# Editing an antibody Fv against a putative Se/S carrier protein

Our target was a putative Se/S carrier protein-like domain-containing protein from Ligilactobacillus salivarius.

Target sequence: MKKQPFTMIVFNSTHAAIEASEILKNNKQVNRIVNTPGKIENGCGLSIYVNDTNIDKITEPIQSFFDDKKVKAIYSGEKEGLSRSYTLVKEI

Starting heavy and light chains, each numbered sequentially: VH: EVKLLESGGGLVKPGGSLKLSCTASGISFSLSGMSWVRQIPEKRLEWVASISLLGKIHYPDSVAGRFTISRDNVRNILYLQMSSLRSEDTALYYCARGYRLSYWGQGTLVTVSS VL: DIVMTQAAFSNPVTLGTSASISCRSTKSLLDKYGQYRLYWYLQKPGQSPQLLIYQLTFRHSGVPNRFSSSGSGTDFTLRISRVEAEDVGVYYCAQANDYPRTFGGGTKLEIK

The predicted pose of the binder on its target:
């Protein structure tokens, strides 16, 4: 099984996640909106999943969301088959 | 309004050392990568150092081992420690914010001359 | 290292007409995610560089839509429609596809 690294960005609101996802798509960054995993946060929420580990590149188009405190956290992760692991990279 | 202000430039002899500072305001400093870029007199821009949001550091071969980039996220200051300076290091040194180099300071002049 | 090549001067242009500035790289700037890591900067006289275009085609905030950029592979062009006096300066292309990040030598825009 290949290990597939990824980045996850956790948002403070569903509106912020949706808006950020569109900005990333407009900047040619492939991404998906996903439910925030329970391993990360107890409760409902949306996150952005990216198959890229270059966090500076990924986050630059949405820098205003960090400045405005709309991002809660950034995680790095690995997918191996059906298993996913998450490591906190930055808490905002 | 984003403001970056470099300081610490001056005249130094070959083999000497100098530490540059870049003070950032109007931005969330700790939430962005930062870079140093120098402009060699009359022409060329040359990237000389970057430090990512996560602290990952890169240098070109021309300065590797002689220059050290660091950042103080509490005081919002970016540093460039330069050692073993050579005449070809003479340049105007800019700090710049972000992966795209979206914001630039005004530069601080480093002159390496005997 | 990826070398970025620009002519030192553009053909002089009349105010209100179009200008084109070319940039060539020694390697393709298309990354494995289908993105071009090509950037354009303007340095007006007496000023520091300012970002115009990122990722080949996207205008930085506040950049007028008369600036556009296109290209593929190793050949890139910045176009300026309706050139204004404020557009005078040196235009640099740059790549961030591979380390070290590298800049072209700059192209000076000249007005007749």
């Amino acid at each position: 099984m290949k290990k597939q690294p990824f980045t996850m960005i956790v948002f403070n609101s569903t509106h912020a996640a949706i808006e950020a996802s569109e900005i990333l798509k407009n900047n040619k960054q492939v991404n998906r909106i996903v439910n925030t995993p329970g391993k990360i946060e107890n409760g409902c929420g949306l996150s952005i999943y990216v198959n890229d580990t270059n966090i500076d590149k990924i986050t630059e188009p949405i820098q205003s969301f960090f400045d405005d405190k709309k991002v809660k956290a950034i995680y790095s992760g690995e997918k191996e088959g059906l298993s996913r692991s998450y490591t906190l990279v930055k808490e905002i | 309004e984003v403001k970056l202000l470099e300081s610490g430039g001056g005249l130094v002899k070959p083999g000497g050392s100098l530490k540059l500072s870049c003070t950032a305001s109007g931005i969330s400093f700790s939430l962005s990568g930062m870079s140093w870029v120098r402009q060699i007199p009359e022409k060329r821009l040359e990237w000389v150092a970057s430090i990512s949001l996560l602290g990952k550091i890169h240098y070109p071969d021309s300065v590797a081992g002689r220059f050290t980039i660091s950042r103080d996220n509490v005081r919002n200051i970016l540093y460039l420690q330069m050692s073993s300076l050579r005449s070809e290091d003479t340049a105007l040194y800019y700090c710049a914010r972000g992966y795209r180099l979206s914001y630039w300071g005004q530069g601080t002049l480093v002159t390496v001359s005997s | 290292d990826i070398v970025m090549t620009q002519a030192a001067f553009s053909n002089p242009v009349t105010l209100g007409t179009s200008a084109s500035i070319s940039c060539r790289s020694t390697k393709s700037l298309l990354d494995k995610y289908g993105q071009y890591r090509l950037y354009w900067y303007l340095q007006k006289p007496g000023q520091s560089p300012q970002l115009l275009i990122y990722q080949l085609t996207f205008r930085h905030s506040g950049v007028p839509n008369r600036f556009s950029s296109s290209g593929s592979g190793t050949d890139f062009t910045l176009r300026i429609s309706r050139v204004e006096a404020e557009d005078v300066g040196v235009y640099y292309c740059a790549q961030a596809n591979d380390y070290p990040r590298t800049f072209g030598g700059g192209t000076k825009l000249e007005i007749k």

Every structure and binding outcome here is a prediction from a modelled interface, and none was measured.

## 1. Heavy L53F, light F58Y

The mutant with heavy L53F and light F58Y was predicted to reduce affinity relative to the starting design, our first incumbent. It put an aromatic ring in CDR-H2 and a hydroxyl in CDR-L2. Neither design docked convincingly, so we had no contacts to explain the loss.

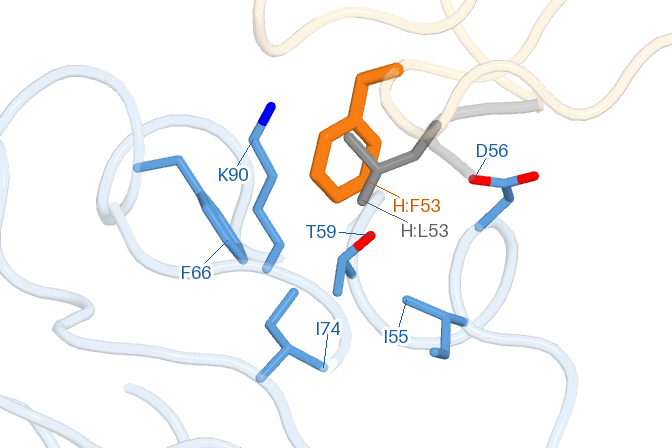
Heavy L53F with target Ile55, Asp56 and Ile74, showing the old side chain in gray, the new in orange and the target in blue. Throughout, dashed lines are the polar contacts of just the one model drawn; the text counts only contacts that most of the models share.

## 2. Heavy R100W, light K32S and Q35N

With heavy R100W and light K32S and Q35N, the modelled hold on the target was essentially unchanged. Removing positive charges from CDR-H3 and CDR-L1 and shortening an amide left the binding mode uncertain. The incumbent stayed.

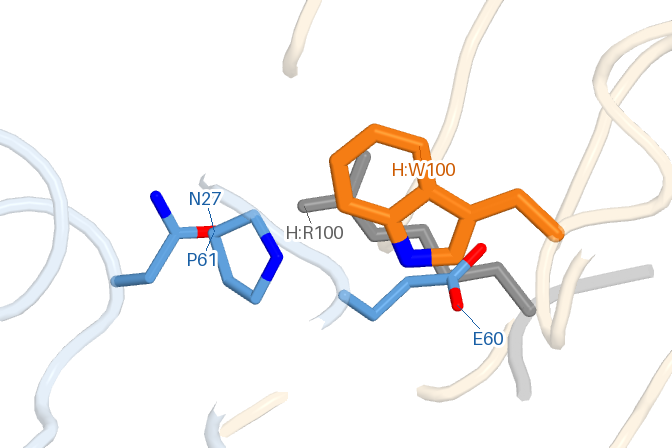
Heavy R100W with target Asn27, Glu60 and Pro61.

## 3. Heavy R100Q, light Y33N and R37S

Heavy R100Q with light Y33N and R37S was roughly neutral for predicted binding. Two arginines and a tyrosine in those same loops became smaller, uncharged polar residues. No reliable interface emerged, and we kept none of them.

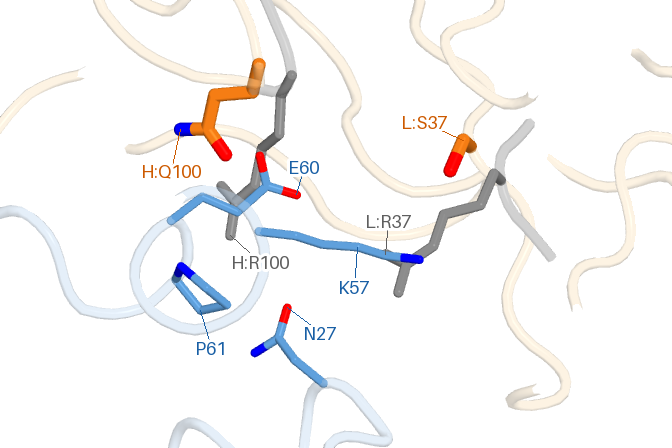
Heavy R100Q and light R37S with target Lys57, Glu60 and Pro61.

## 4. Light Y33H and Q35E

After light Y33H and Q35E, computed affinity was lower. CDR-L1 had received a smaller ring and a negative charge, but without a dependable pose we could blame neither.

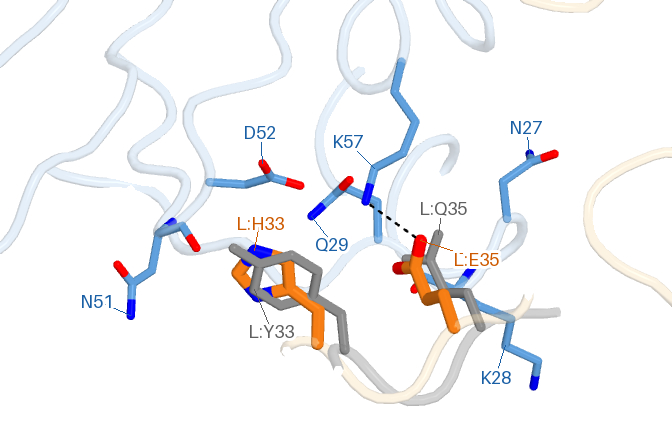
Light Y33H and Q35E with target Lys28, Asp52 and Lys57.

## 5. Heavy S28T, light F58V

Next came heavy S28T and light F58V, and predicted binding was impaired. Both introduced beta-branched side chains, in CDR-H1 and CDR-L2 respectively. The docking remained too uncertain to tell us why they fared worse.

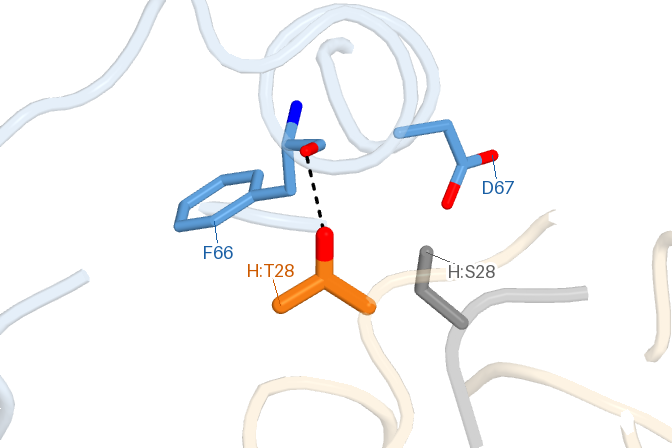
Heavy S28T with target Phe66 and Asp67.

## 6. Heavy S32L, R97Y and G98D

Heavy S32L, R97Y and G98D together were about affinity-neutral in the model. CDR-H1 became more hydrophobic, while CDR-H3 lost a positive charge and gained a negative one. The Fv still had no settled position, and the incumbent remained.

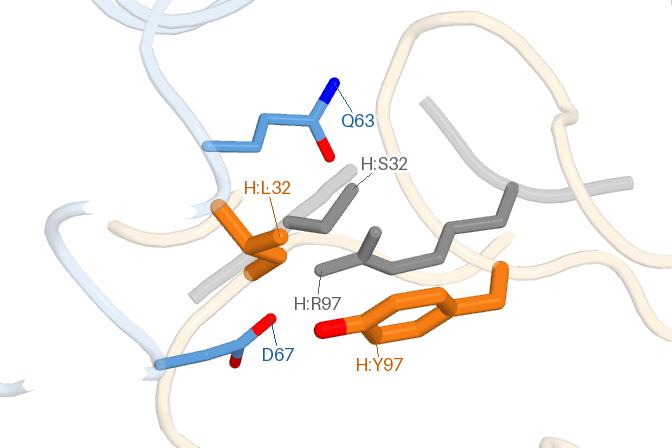
Heavy R97Y and S32L with target Gln63 and Asp67.

## 7. Light Y33K and Y54L

With light Y33K and Y54L, the predicted hold loosened. A CDR-L1 tyrosine became positively charged and a framework tyrosine became aliphatic. We had no trustworthy contacts to show whether either ring was missed.

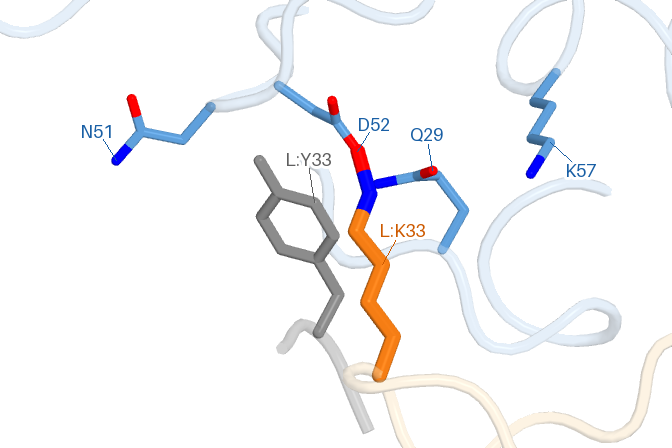
Light Y33K with target Asn51, Asp52 and Lys57.

## 8. Heavy S28K and R97K, light F58Q

Heavy S28K and R97K with light F58Q hurt modelled binding. Lysines entered CDR-H1 and CDR-H3, and an amide replaced the CDR-L2 ring, again without a credible pose. All three mutants editing light Phe58 had now fared worse, though each carried other edits.

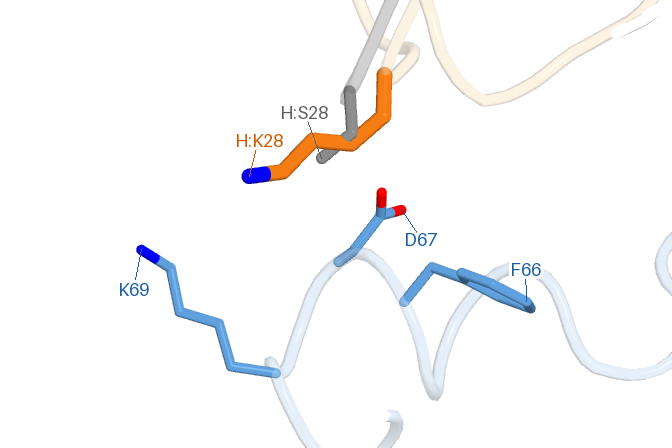
Heavy S28K with target Phe66, Asp67 and Lys69.

## 9. Heavy S28K, light Q35Y

After heavy S28K and light Q35Y, the expected affinity was lower. The CDR-H1 lysine was paired this time with a bulky ring in CDR-L1. The interface stayed undefined, and the cause with it.

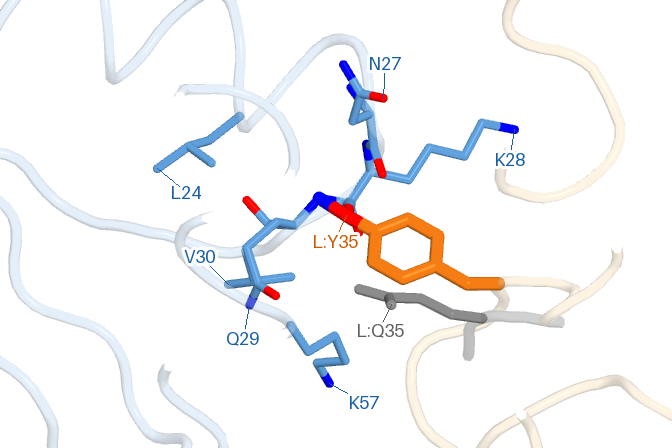
Light Q35Y with target Asn27, Lys28 and Gln29.

## 10. Heavy G33H, S52Y and R100K

We then had heavy G33H, S52Y and R100K, and what followed was a predicted impairment. Rings replaced small residues in CDR-H1 and CDR-H2, while CDR-H3 kept its charge. No reliable pose explained this, and the starting design remained the incumbent.

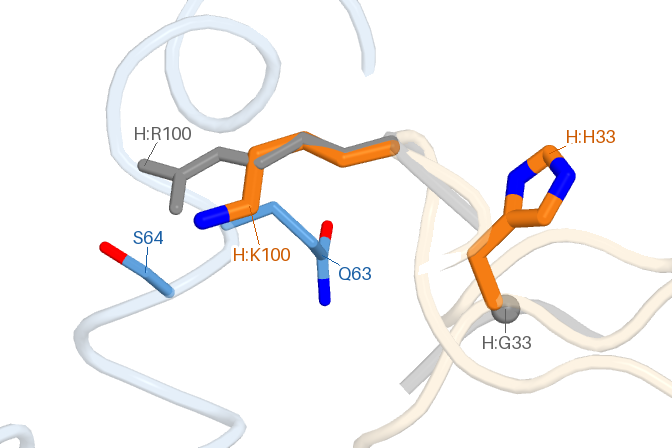
Heavy R100K and G33H with target Gln63 and Ser64, the incumbent overlaid on the mutant's pose.

## 11. Heavy S30D, light Y33T

The mutant with heavy S30D and light Y33T was predicted to enhance affinity. Where the incumbent had offered no dependable contacts, we now had an interface to read. Heavy Asp30, in CDR-H1, formed a salt bridge with Lys90 on a target strand, a pairing that uncharged serine cannot make. Light Thr33, in CDR-L1, made no lasting contact.

The charge pair may have anchored the Fv, but removing the bulky tyrosine could also have helped. Both edits went into the new incumbent.

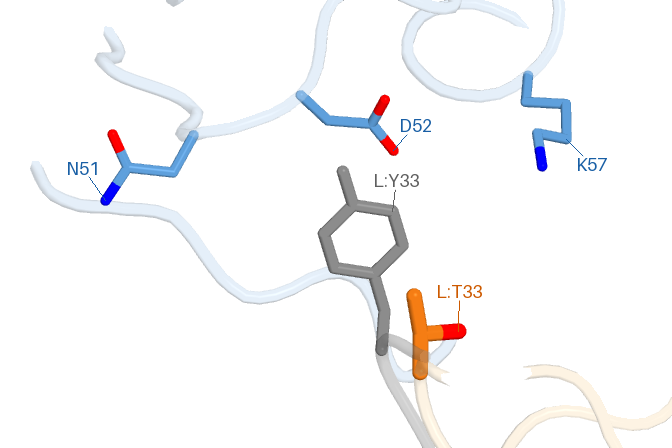
Light Y33T with target Asn51, Asp52 and Lys57.

## 12. Heavy L53H and R97I, light F58P

With heavy L53H and R97I and light F58P, the computed hold loosened sharply. In the incumbent, heavy Leu53 had only grazed target Asp56, Ile74 and Lys90. Heavy Arg97 had formed a salt bridge with target Asp67, and light Phe58 had rested against target Asn26 and Asn27.

The mutant no longer docked reliably. Isoleucine cannot pair with a carboxylate, and proline gives up the broad ring while constraining the backbone. Either could have mattered, as could the histidine, and all three were dropped.

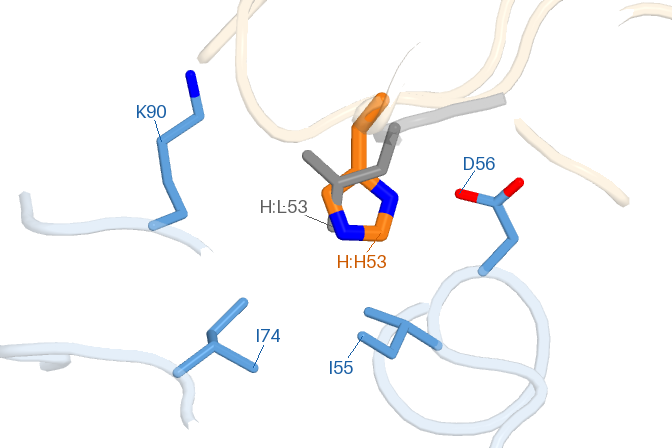
Heavy L53H with target Asp56, Ile74 and Lys90, the mutant overlaid on the incumbent's pose.

## 13. Heavy R100W, light T33N and R37E

Heavy R100W with light T33N and R37E helped predicted binding greatly. Consider the charges first. Light Arg37 had pressed against target Lys57, positive beside positive, whereas Glu37 formed a salt bridge with it. Light Asn33, reaching farther than threonine, gained a hydrogen bond to target Asp52.

In CDR-H3, heavy Arg100 had packed against target Glu60, and the broad ring of Trp100 covered Pro61 as well. Heavy Arg97, meanwhile, traded its salt bridge with target Asp67 for a hydrogen bond to Gln63.

Turning repulsion into attraction was an appealing explanation, but no edit was isolated. Heavy Trp100 and light Asn33 had each appeared in a neutral mutant earlier, so their value may depend on context. All three edits were carried forward.

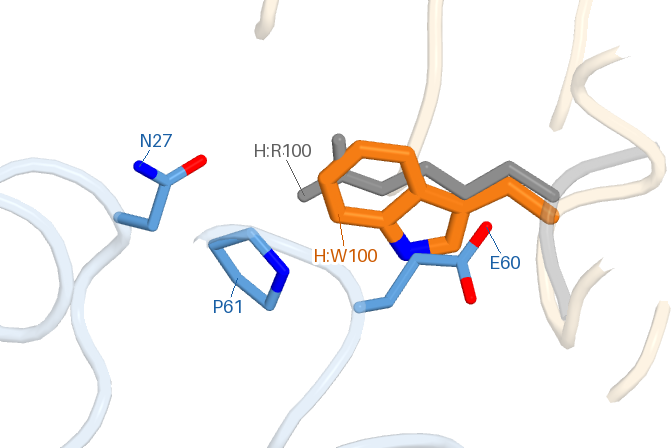
Heavy R100W with target Asn27, Glu60 and Pro61.

## 14. Heavy G33P

After heavy G33P, modelled affinity was about the same. In CDR-H1, the backbone of Gly33 had hydrogen-bonded to target Asp56. Proline, which has no backbone NH to donate, packed against that residue instead. The packing perhaps offset the lost bond, and the incumbent kept its glycine.

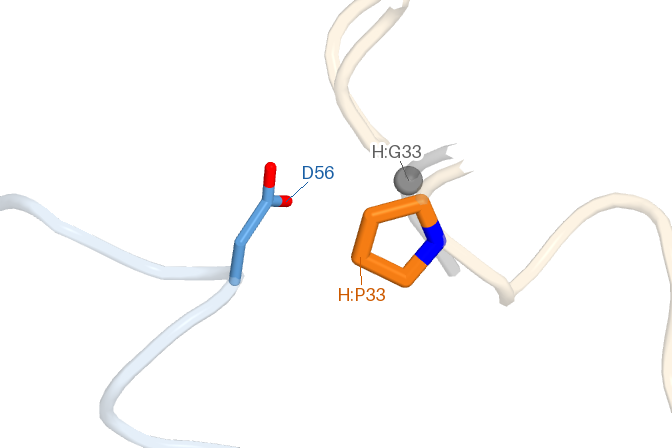
Heavy G33P with target Asp56.

## 15. Heavy F29V

Heavy F29V brought a large predicted enhancement. Yet neither phenylalanine nor valine at this CDR-H1 position touched the target consistently, and the contact changes lay elsewhere. Heavy Asp30 gained a backbone hydrogen bond to target Lys90, and heavy Arg97 recovered its salt bridge with target Asp67. In exchange, heavy Ser28 lost its backbone and side-chain hydrogen bonds to Asp67, and heavy Leu31 stopped packing against target Phe66.

We inferred that the smaller side chain let the loop settle differently, although this mix of gains and losses did not account for the size of the effect. The mutant became the incumbent.

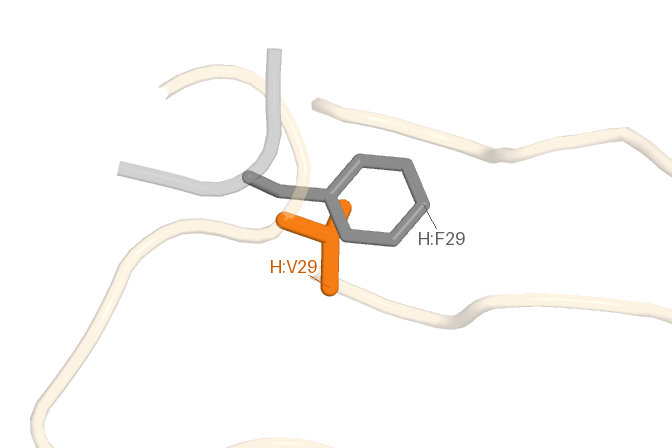
Heavy F29V, with no target residue near enough to be drawn.

## What this target wants

That last mutant was the best overall, with a confidently modelled interface and far stronger predicted binding than the start. It carried heavy F29V, S30D and R100W, and light Y33N (by way of threonine) and R37E.

Final sequences: VH: EVKLLESGGGLVKPGGSLKLSCTASGISVDLSGMSWVRQIPEKRLEWVASISLLGKIHYPDSVAGRFTISRDNVRNILYLQMSSLRSEDTALYYCARGYWLSYWGQGTLVTVSS VL: DIVMTQAAFSNPVTLGTSASISCRSTKSLLDKNGQYELYWYLQKPGQSPQLLIYQLTFRHSGVPNRFSSSGSGTDFTLRISRVEAEDVGVYYCAQANDYPRTFGGGTKLEIK

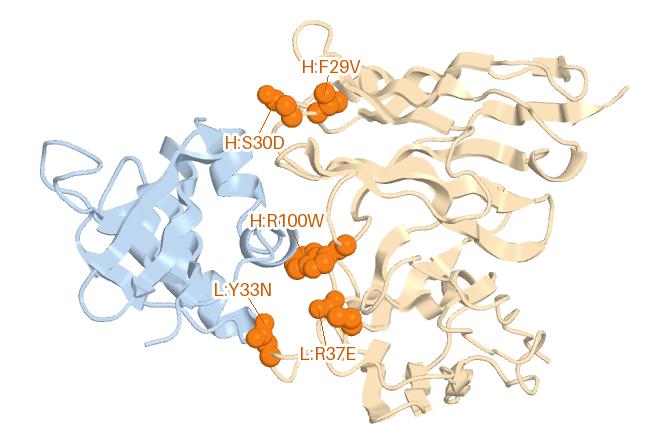
The final complex, with the target in pale blue, the binder in pale orange and side chains differing from the start as orange spheres.

The predictions favored matched charges: an acid at heavy 30 for target Lys90, acids at light 31 and 37 for target Lys57, and arginine at heavy 97 for target Asp67.

They also favored rings against the target's polar surface. Heavy Tyr99 lay against target Asp56, Lys57 and Glu60, heavy Trp100 against Glu60 and Pro61, and light Tyr54 and Phe58 against Asn27. Leucines served the hydrophobic spots, with heavy Leu31 on target Ile92 and heavy Leu54 on Ile55 and Val89.

Hydrogen bonds completed the fit, from light Asn33 to target Asp52, heavy Ser102 to Glu60, and the heavy backbone to Asp56, Glu60, Gln63 and Lys90. Away from direct contact, valine was preferred to phenylalanine at heavy 29, the only gain traced to a single edit.

The models argued against placing a positive charge beside target Lys57. More tentatively, since those edits came in groups, they discouraged replacing light Phe58 or removing the charge at heavy 97 once it had a partner.